# Designing a minibinder for a DipZ thioredoxin-like domain

The target is an Actinomycetota DipZ thioredoxin-like C-terminal domain-containing protein.

Target sequence: MPLNGFALDGVWRVADESATARGGSALEAHFQARRVFLVLSSKGNRRRAVRVLLDGRPVSAAEAGADVRDGRLEVAAQRLYRLVSLPEVEDRTLRLELPPDVTGYAFTFG

Starting binder: GDYEVTIKRDKEDPNFAAVIVEDEKTGKTAKLTMRFYIKEGEPPYFVFRDENGNEVLRVSSTESIATILLRLVEVAKKLMQ

Modelled complex:
């Protein structure tokens, strides 16, 4: 039975019930699923770019979820972002490289 | 208060990291290590150890980001005392 989880890297501010990127920040998700989603927000709802890599390479157009273009996710409003969409279930590693002031909440796998 | 958590993953073993937690109001810090485990038949998990190598926290990586970091901060606060 596949198990989904994630790892953290870099500098984070931890306050209340959130973790906000501060520098060199990354999230890695090991997943066995077709789709990967993450709730994200950006300070002041300003657009900030998150790099999206799959197995160490920028996610391709064929692998990208609807919110990802050219291996990048533009985060502004707090909502569920669609990161990965595959034609079938695969065992892959997702890495998100977050600029400062982007807050991560929870992954969902589908 | 506010805490800063720095996780520096090892370049040769990406499942291992040095961790520093800083209380931003006092400047006090705690140093830990973090090891990420992926084993067949088990949920992935993190183990955090103090400077003496003692396990001080074990948490499933299926928890939310905030939950993992908040639990880490709670443990680190005890180490700061």

All structures and outcomes here are computed predictions, with no experimental check.

## F16Y/F36L/V59I

Binder F36 grazes target F6 and H30, while F16 and V59 have no steady target contact. What does F16Y/F36L/V59I do to these strand positions?

The candidate ranks better than the start and becomes the running best. L36 grazes target F6 and A7, and Y16 and I59 stay out of contact. Binder S64 gains packing on target Y105, while V5 and L69 lose theirs on target V14. The contacts do not single out a responsible mutation.

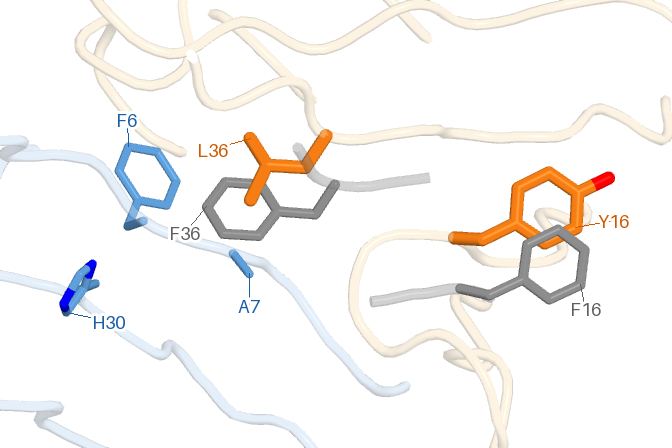
F36L and F16Y with target F6, A7 and H30, showing old side chains in gray, new ones in orange and target residues in blue. Only one of the repeated predictions is pictured each time, with dashes for its possible hydrogen bonds; the text counts only contacts that most of the models share.

## A18P/E22R

Binder A18 and E22, in the second strand, make no lasting target contact. How does A18P/E22R fare?

It is predicted to improve binding, and both mutations join the running best. P18 makes no contact, and the new arginine sits near the target's own R22, a like charge. Binder L69 regains target V14, which may help, but the cause is unclear.

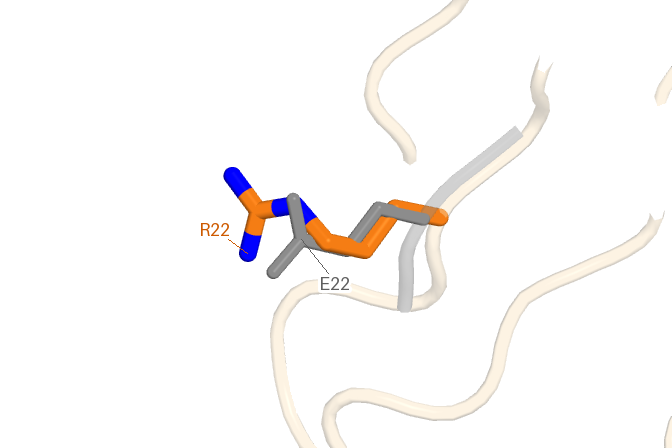
E22R, with no target residue near enough to draw.

## R9S/L69W/V73W

Binder loop residue R9 lies along target A7, L8 and D9 and forms a salt bridge with target E28. In the helix, L69 packs against target L8, W12, V14 and A19, and V73 against target V14. What follows from R9S/L69W/V73W?

The candidate ranks far worse and is dropped. No reliable bound arrangement emerges. Bulky tryptophans may crowd the helix face, and serine cannot form the salt bridge.

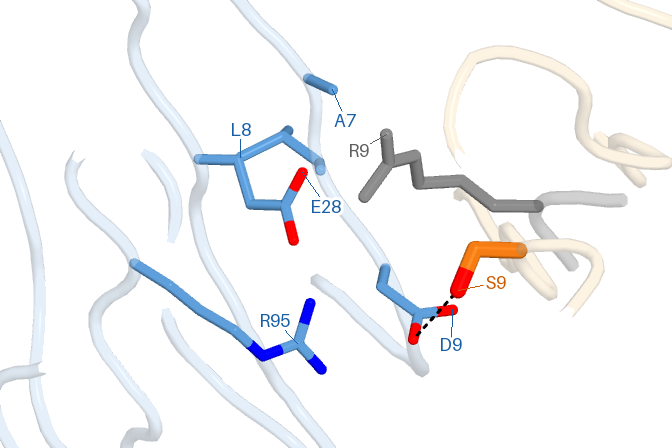
R9S with target A7, L8, D9, E28 and R95.

## M34Q

Binder M34, in the third strand, just brushes target L8. Does M34Q make a difference?

It ranks better and is carried forward in the running best. Q34 also only brushes target L8, so contacts do not explain the gain. A polar amide may suit this marginal position better than methionine.

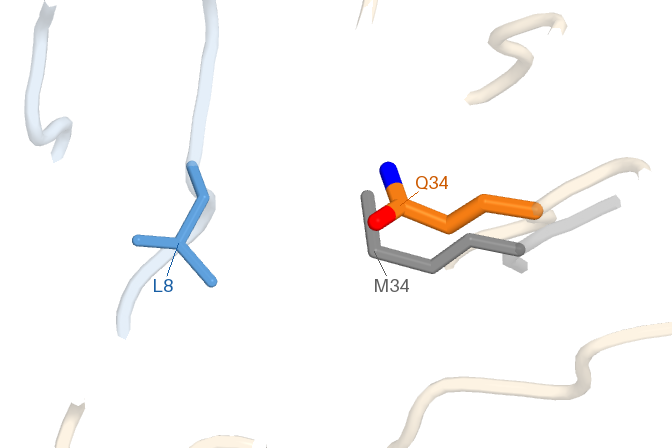
M34Q with target L8.

## E4Q/V5A/K8L

In the binder's first strand, E4 packs on target V11 and forms a salt bridge with target R22, V5 pairs its backbone with target W12, and K8 grazes target D9. What does E4Q/V5A/K8L bring?

These mutations are predicted to impair binding and are not kept. Q4 replaces the salt bridge with a hydrogen bond, while A5 and L8 retain their predecessors' contacts. Alanine favors strands less than valine does, which might weaken the pairing.

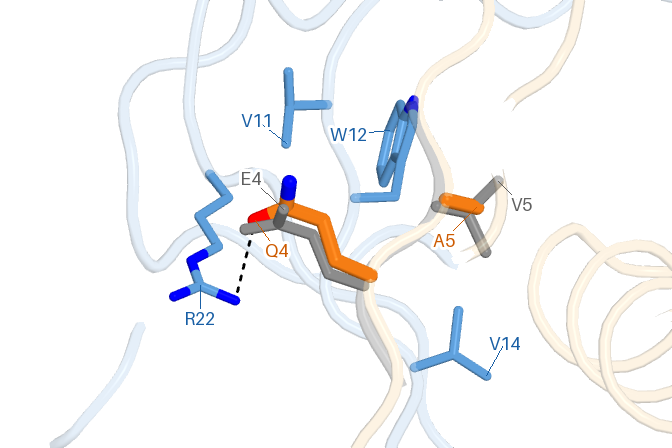
E4Q and V5A with target V11, W12, V14 and R22.

## G41K/F46L

Binder loop residue G41 skims target L3, and strand residue F46 rests on target A7. Where does G41K/F46L leave the design?

It ranks worse, so the running best stands. K41 still skims target L3, but L46 has no steady contact. Leucine may lack the ring's reach, though losing a flexible glycine could also matter.

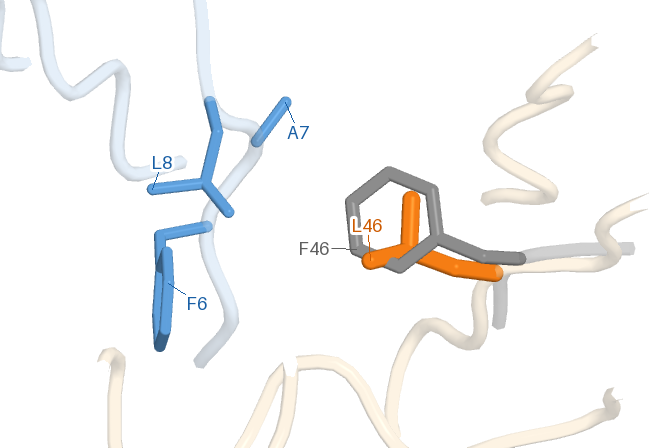
F46L with target F6, A7 and L8.

## V5L/K8I/E40M

Binder V5 pairs with target W12, while K8 and E40 lightly touch target D9 and M1, respectively. How does V5L/K8I/E40M compare?

It ranks far worse and is set aside. L5 adds packing on target V14, I8 still grazes target D9, and M40 loses contact. Binder E4, I7 and I65 lose packing on target R22, D9 and G104, respectively, suggesting a shifted fit.

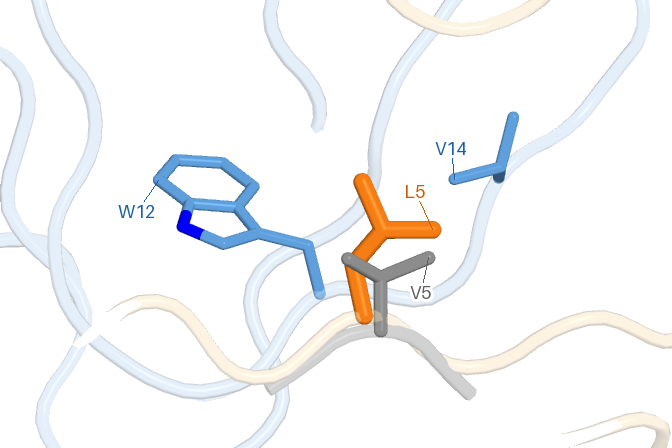
V5L with target W12 and V14.

## V5T

Binder V5 hydrogen-bonds to target W12 through its backbone. What happens with V5T, which swaps a methyl for a hydroxyl?

The mutation is predicted to impair binding greatly and is discarded. T5 keeps the pairing and adds a hydrogen bond to the target W12 backbone. Since the shape hardly changes, the likely cost is putting a polar group in a sheltered spot.

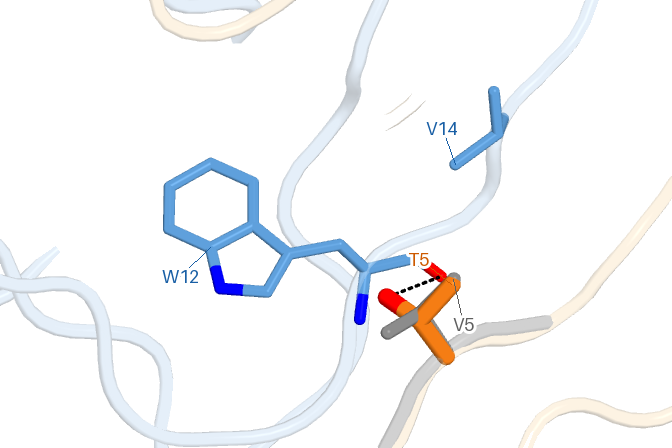
V5T with target W12 and V14.

## Y16K/T62S

Binder Y16 has no steady target contact, and loop residue T62 brushes target N4 and G5. What is the effect of Y16K/T62S?

The candidate ranks worse and is not adopted. K16 stays out of contact, and S62 brushes only target N4. Such small contact changes leave the result unexplained.

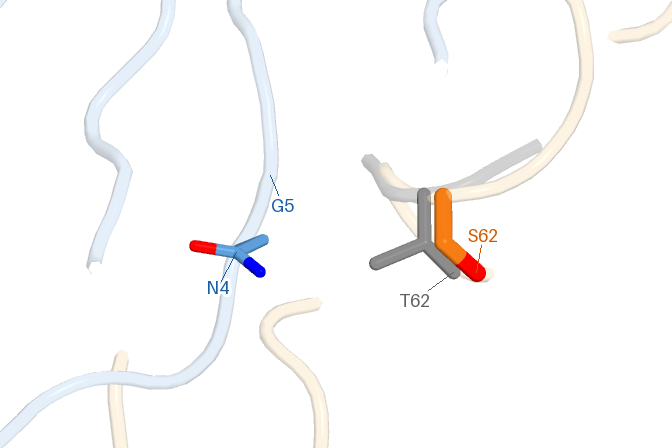
T62S with target N4 and G5.

## R9M/Q34H/I65F

Binder R9 forms a salt bridge with target E28, and Q34 grazes target L8. In the helix, I65 packs among target F6, L27, G104 and Y105, with a backbone hydrogen bond to the last. How does R9M/Q34H/I65F turn out?

It ranks far worse, leaving the running best unchanged. M9 touches target E28 without a charge to offer, and H34 loses contact. F65 additionally reaches target L8 and A19 but loses the backbone bond, and binder L69 leaves target W12. The ring may wedge the helix out of place, compounding the lost salt bridge.

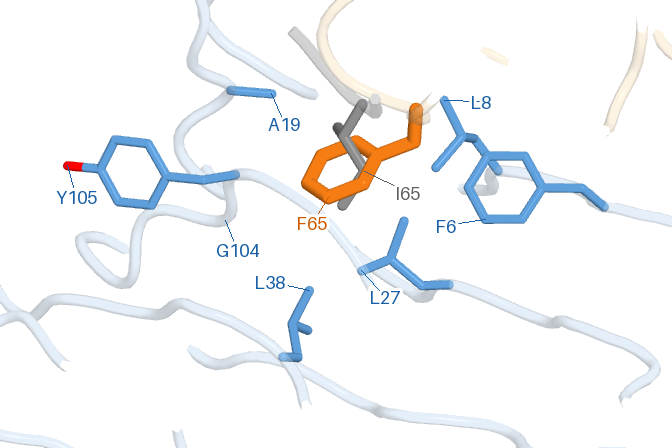
I65F with target F6, L8, A19, L27, L38, G104 and Y105.

## E4Q/E24Q/K39H

Binder E4 and E24 both form salt bridges with target R22, while K39 has no steady contact. What comes of E4Q/E24Q/K39H?

The candidate ranks about the same, and the running best stays. Q4 keeps its packing on target V11, while Q24 and H39 make no lasting contact. Both salt bridges disappear, so they probably contribute little, as is common for charges exposed to water. This also points to V5A or K8L as the cost in E4Q/V5A/K8L.

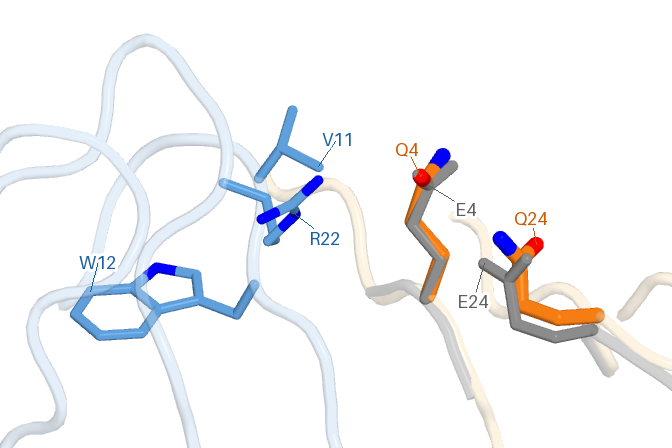
E4Q and E24Q with target V11, W12 and R22.

## I7L/R9A/P44R

Binder I7 packs on target L8 and D9 and pairs with target G10. R9 reaches target D9 and E28, and P44 skims target L3, N4 and G5. What does I7L/R9A/P44R change?

Together they are predicted to impair binding severely and are left behind. L7 and A9 keep only backbone hydrogen bonds, while R44 reaches target H30. That new contact seems a poor trade for the lost packing and salt bridge.

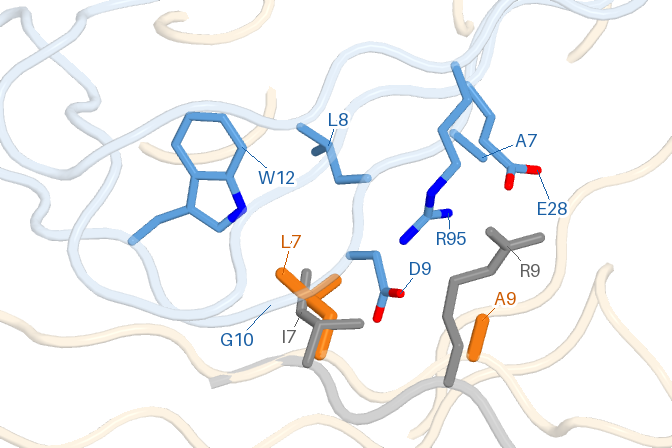
R9A and I7L with target A7, L8, D9, G10, W12, E28 and R95.

## D2L/R9Q

Binder D2 forms a salt bridge with target R13. R9 forms one with target E28 but also lies near positively charged target R95. How does D2L/R9Q rank?

Far worse, and neither mutation is kept. L2 packs on target R13, and Q9 hydrogen-bonds to target E28 and R95. Relieving the repulsion apparently fails to repay the lost salt bridges, though their separate costs are unknown.

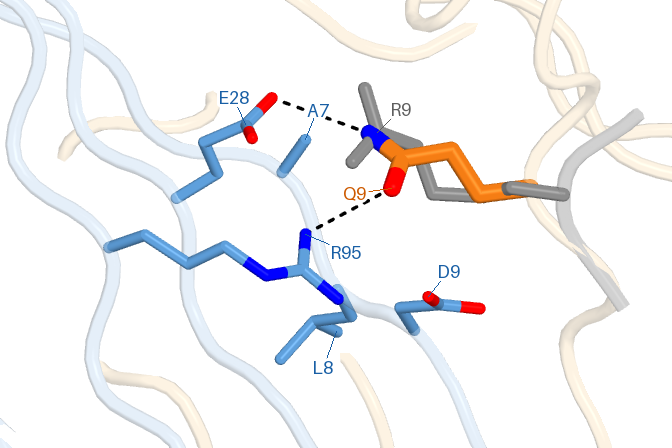
R9Q with target A7, L8, D9, E28 and R95.

## V5F/L69V

Binder V5 pairs with target W12, and L69 rests against target L8, W12 and V14. What results from V5F/L69V?

The candidate ranks far worse and is dropped. F5 packs on target V14, while V69 trades target L8 and W12 for E17 and S18. Binder I65 loses target L27 and its backbone bond to target Y105. A larger strand residue with a shorter helix residue probably displaces the helix.

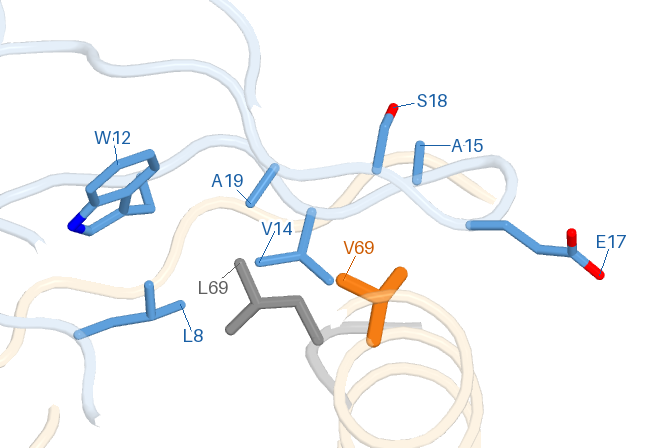
L69V with target L8, W12, V14, A15, E17, S18 and A19.

## E4P/F46M

Binder E4 contacts target V11 and R22, and F46 packs on target A7. What about E4P/F46M?

A large drop puts this candidate below the running best, which stays. P4 merely grazes target W12, and M46 only skims target F6 and A7. Because E4Q can be tolerated, the likelier problems are proline distorting the strand and the missing aromatic ring.

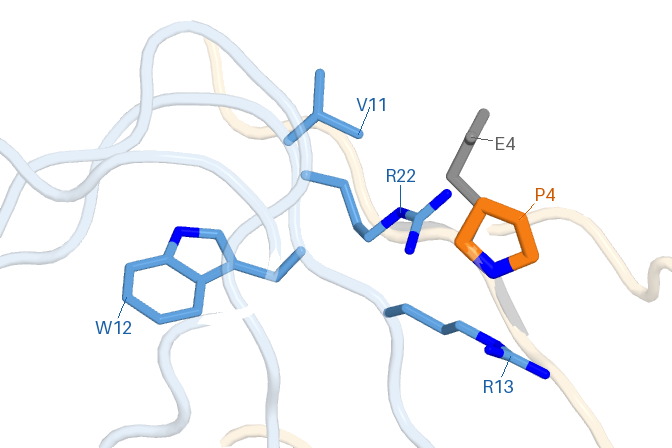
E4P with target V11, W12, R13 and R22.

## S64Q

Binder S64, just before the helix, lightly touches target F6, Y105 and A106. What does S64Q do?

It is predicted to impair binding and is not retained. Q64 packs on target A106, and some contacts appear elsewhere, but binder E4, I7 and I65 lose packing. Serine often caps the start of a helix, and glutamine may seat this one less well.

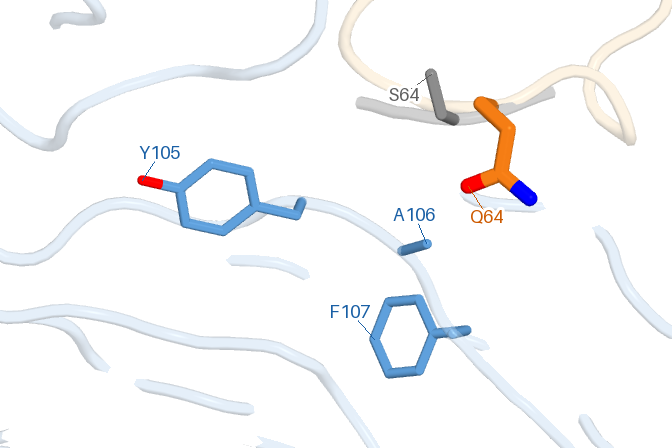
S64Q with target Y105, A106 and F107.

## V5M/R9L/I65V

Binder V5 pairs with target W12, R9 reaches target E28, and I65 sits among target F6, L27, G104 and Y105. How does V5M/R9L/I65V perform?

It ranks far worse and is discarded. M5 touches target V14, and L9 lies along target A7, L8 and D9 without a salt bridge. V65 keeps only target F6, suggesting that it underfills the site, though each mutation could contribute.

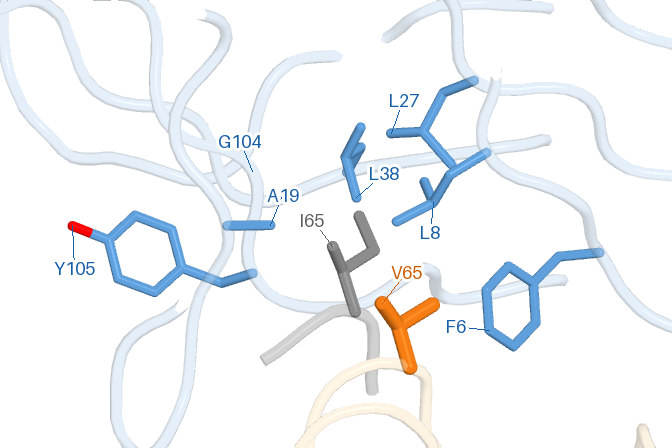
I65V with target F6, L8, A19, L27, L38, G104 and Y105.

## Y3V/R9N

Binder Y3 pairs its backbone with target V14, while R9 contacts target D9 and E28. What is the outcome of Y3V/R9N?

The pair is predicted to impair binding sharply and is not kept. V3 preserves the pairing, but N9 retains only a backbone hydrogen bond to target D9. Short, neutral asparagine is the more apparent cause, although a cost from losing tyrosine remains possible.

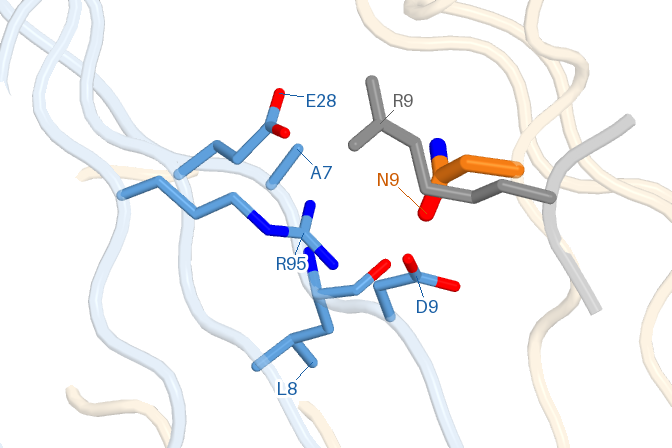
R9N with target A7, L8, D9, E28 and R95.

## V5L

Binder V5 sits in the first strand, paired with target W12. What does V5L do by itself?

It ranks far worse, and the running best holds. L5 gains packing on target V14, but binder I65 loses target G104 and its backbone bond to target Y105. The longer side chain seems to disturb the helix's seating. This mutation alone could account for the drop with V5L/K8I/E40M.

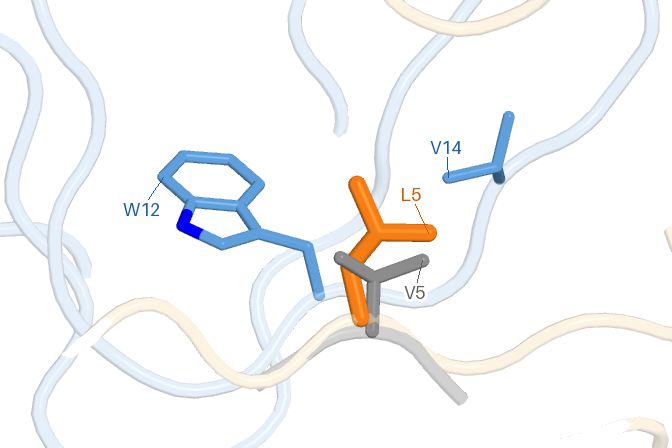
V5L with target W12 and V14.

## The best design and what the predictions favor

The overall best carries F16Y/A18P/E22R/M34Q/F36L/V59I. It ranks far better than the start, with a confidently predicted interface.

Final binder: GDYEVTIKRDKEDPNYAPVIVRDEKTGKTAKLTQRLYIKEGEPPYFVFRDENGNEVLRISSTESIATILLRLVEVAKKLMQ

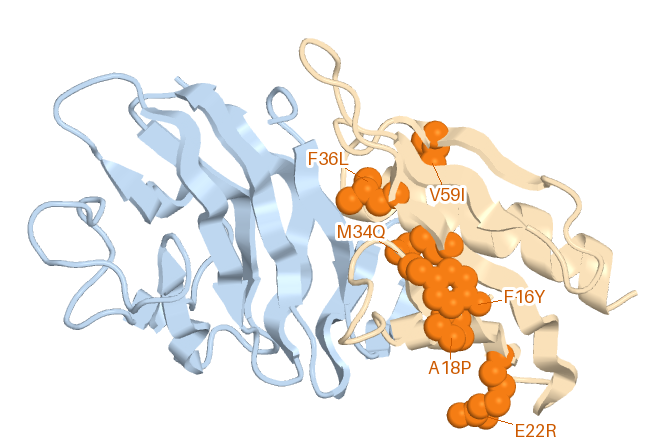
The final complex, with the target in pale blue, the binder in pale orange and side chains that differ from the start as orange spheres.

The predictions favor a binder strand whose positions 3, 5 and 7 pair with target V14, W12 and G10. Position 5 appears to need valine's compact, nonpolar, branched shape, since threonine and leucine each rank far worse alone. Proline in this strand is best avoided.

They also favor a helix with medium-sized hydrophobic side chains: binder I65 against target F6, L27, G104 and Y105, and L69 against target L8, W12 and V14. Candidates with larger or smaller residues there rank far worse, though always alongside other mutations. Serine is preferred over glutamine at binder position 64, and the evidence leans toward an aromatic ring at 46.

Binder position 9 seems to need a long, positive side chain reaching target E28. Every candidate lacking this arginine ranks far worse, although none changes it alone. The salt bridges to target R22 look dispensable.

The predicted gains come from the margins of the interface or beyond it, with only M34Q isolated. Overall, the predictions favor preserving the central fit of strand and helix, and avoiding added bulk that gains one contact while unsettling others.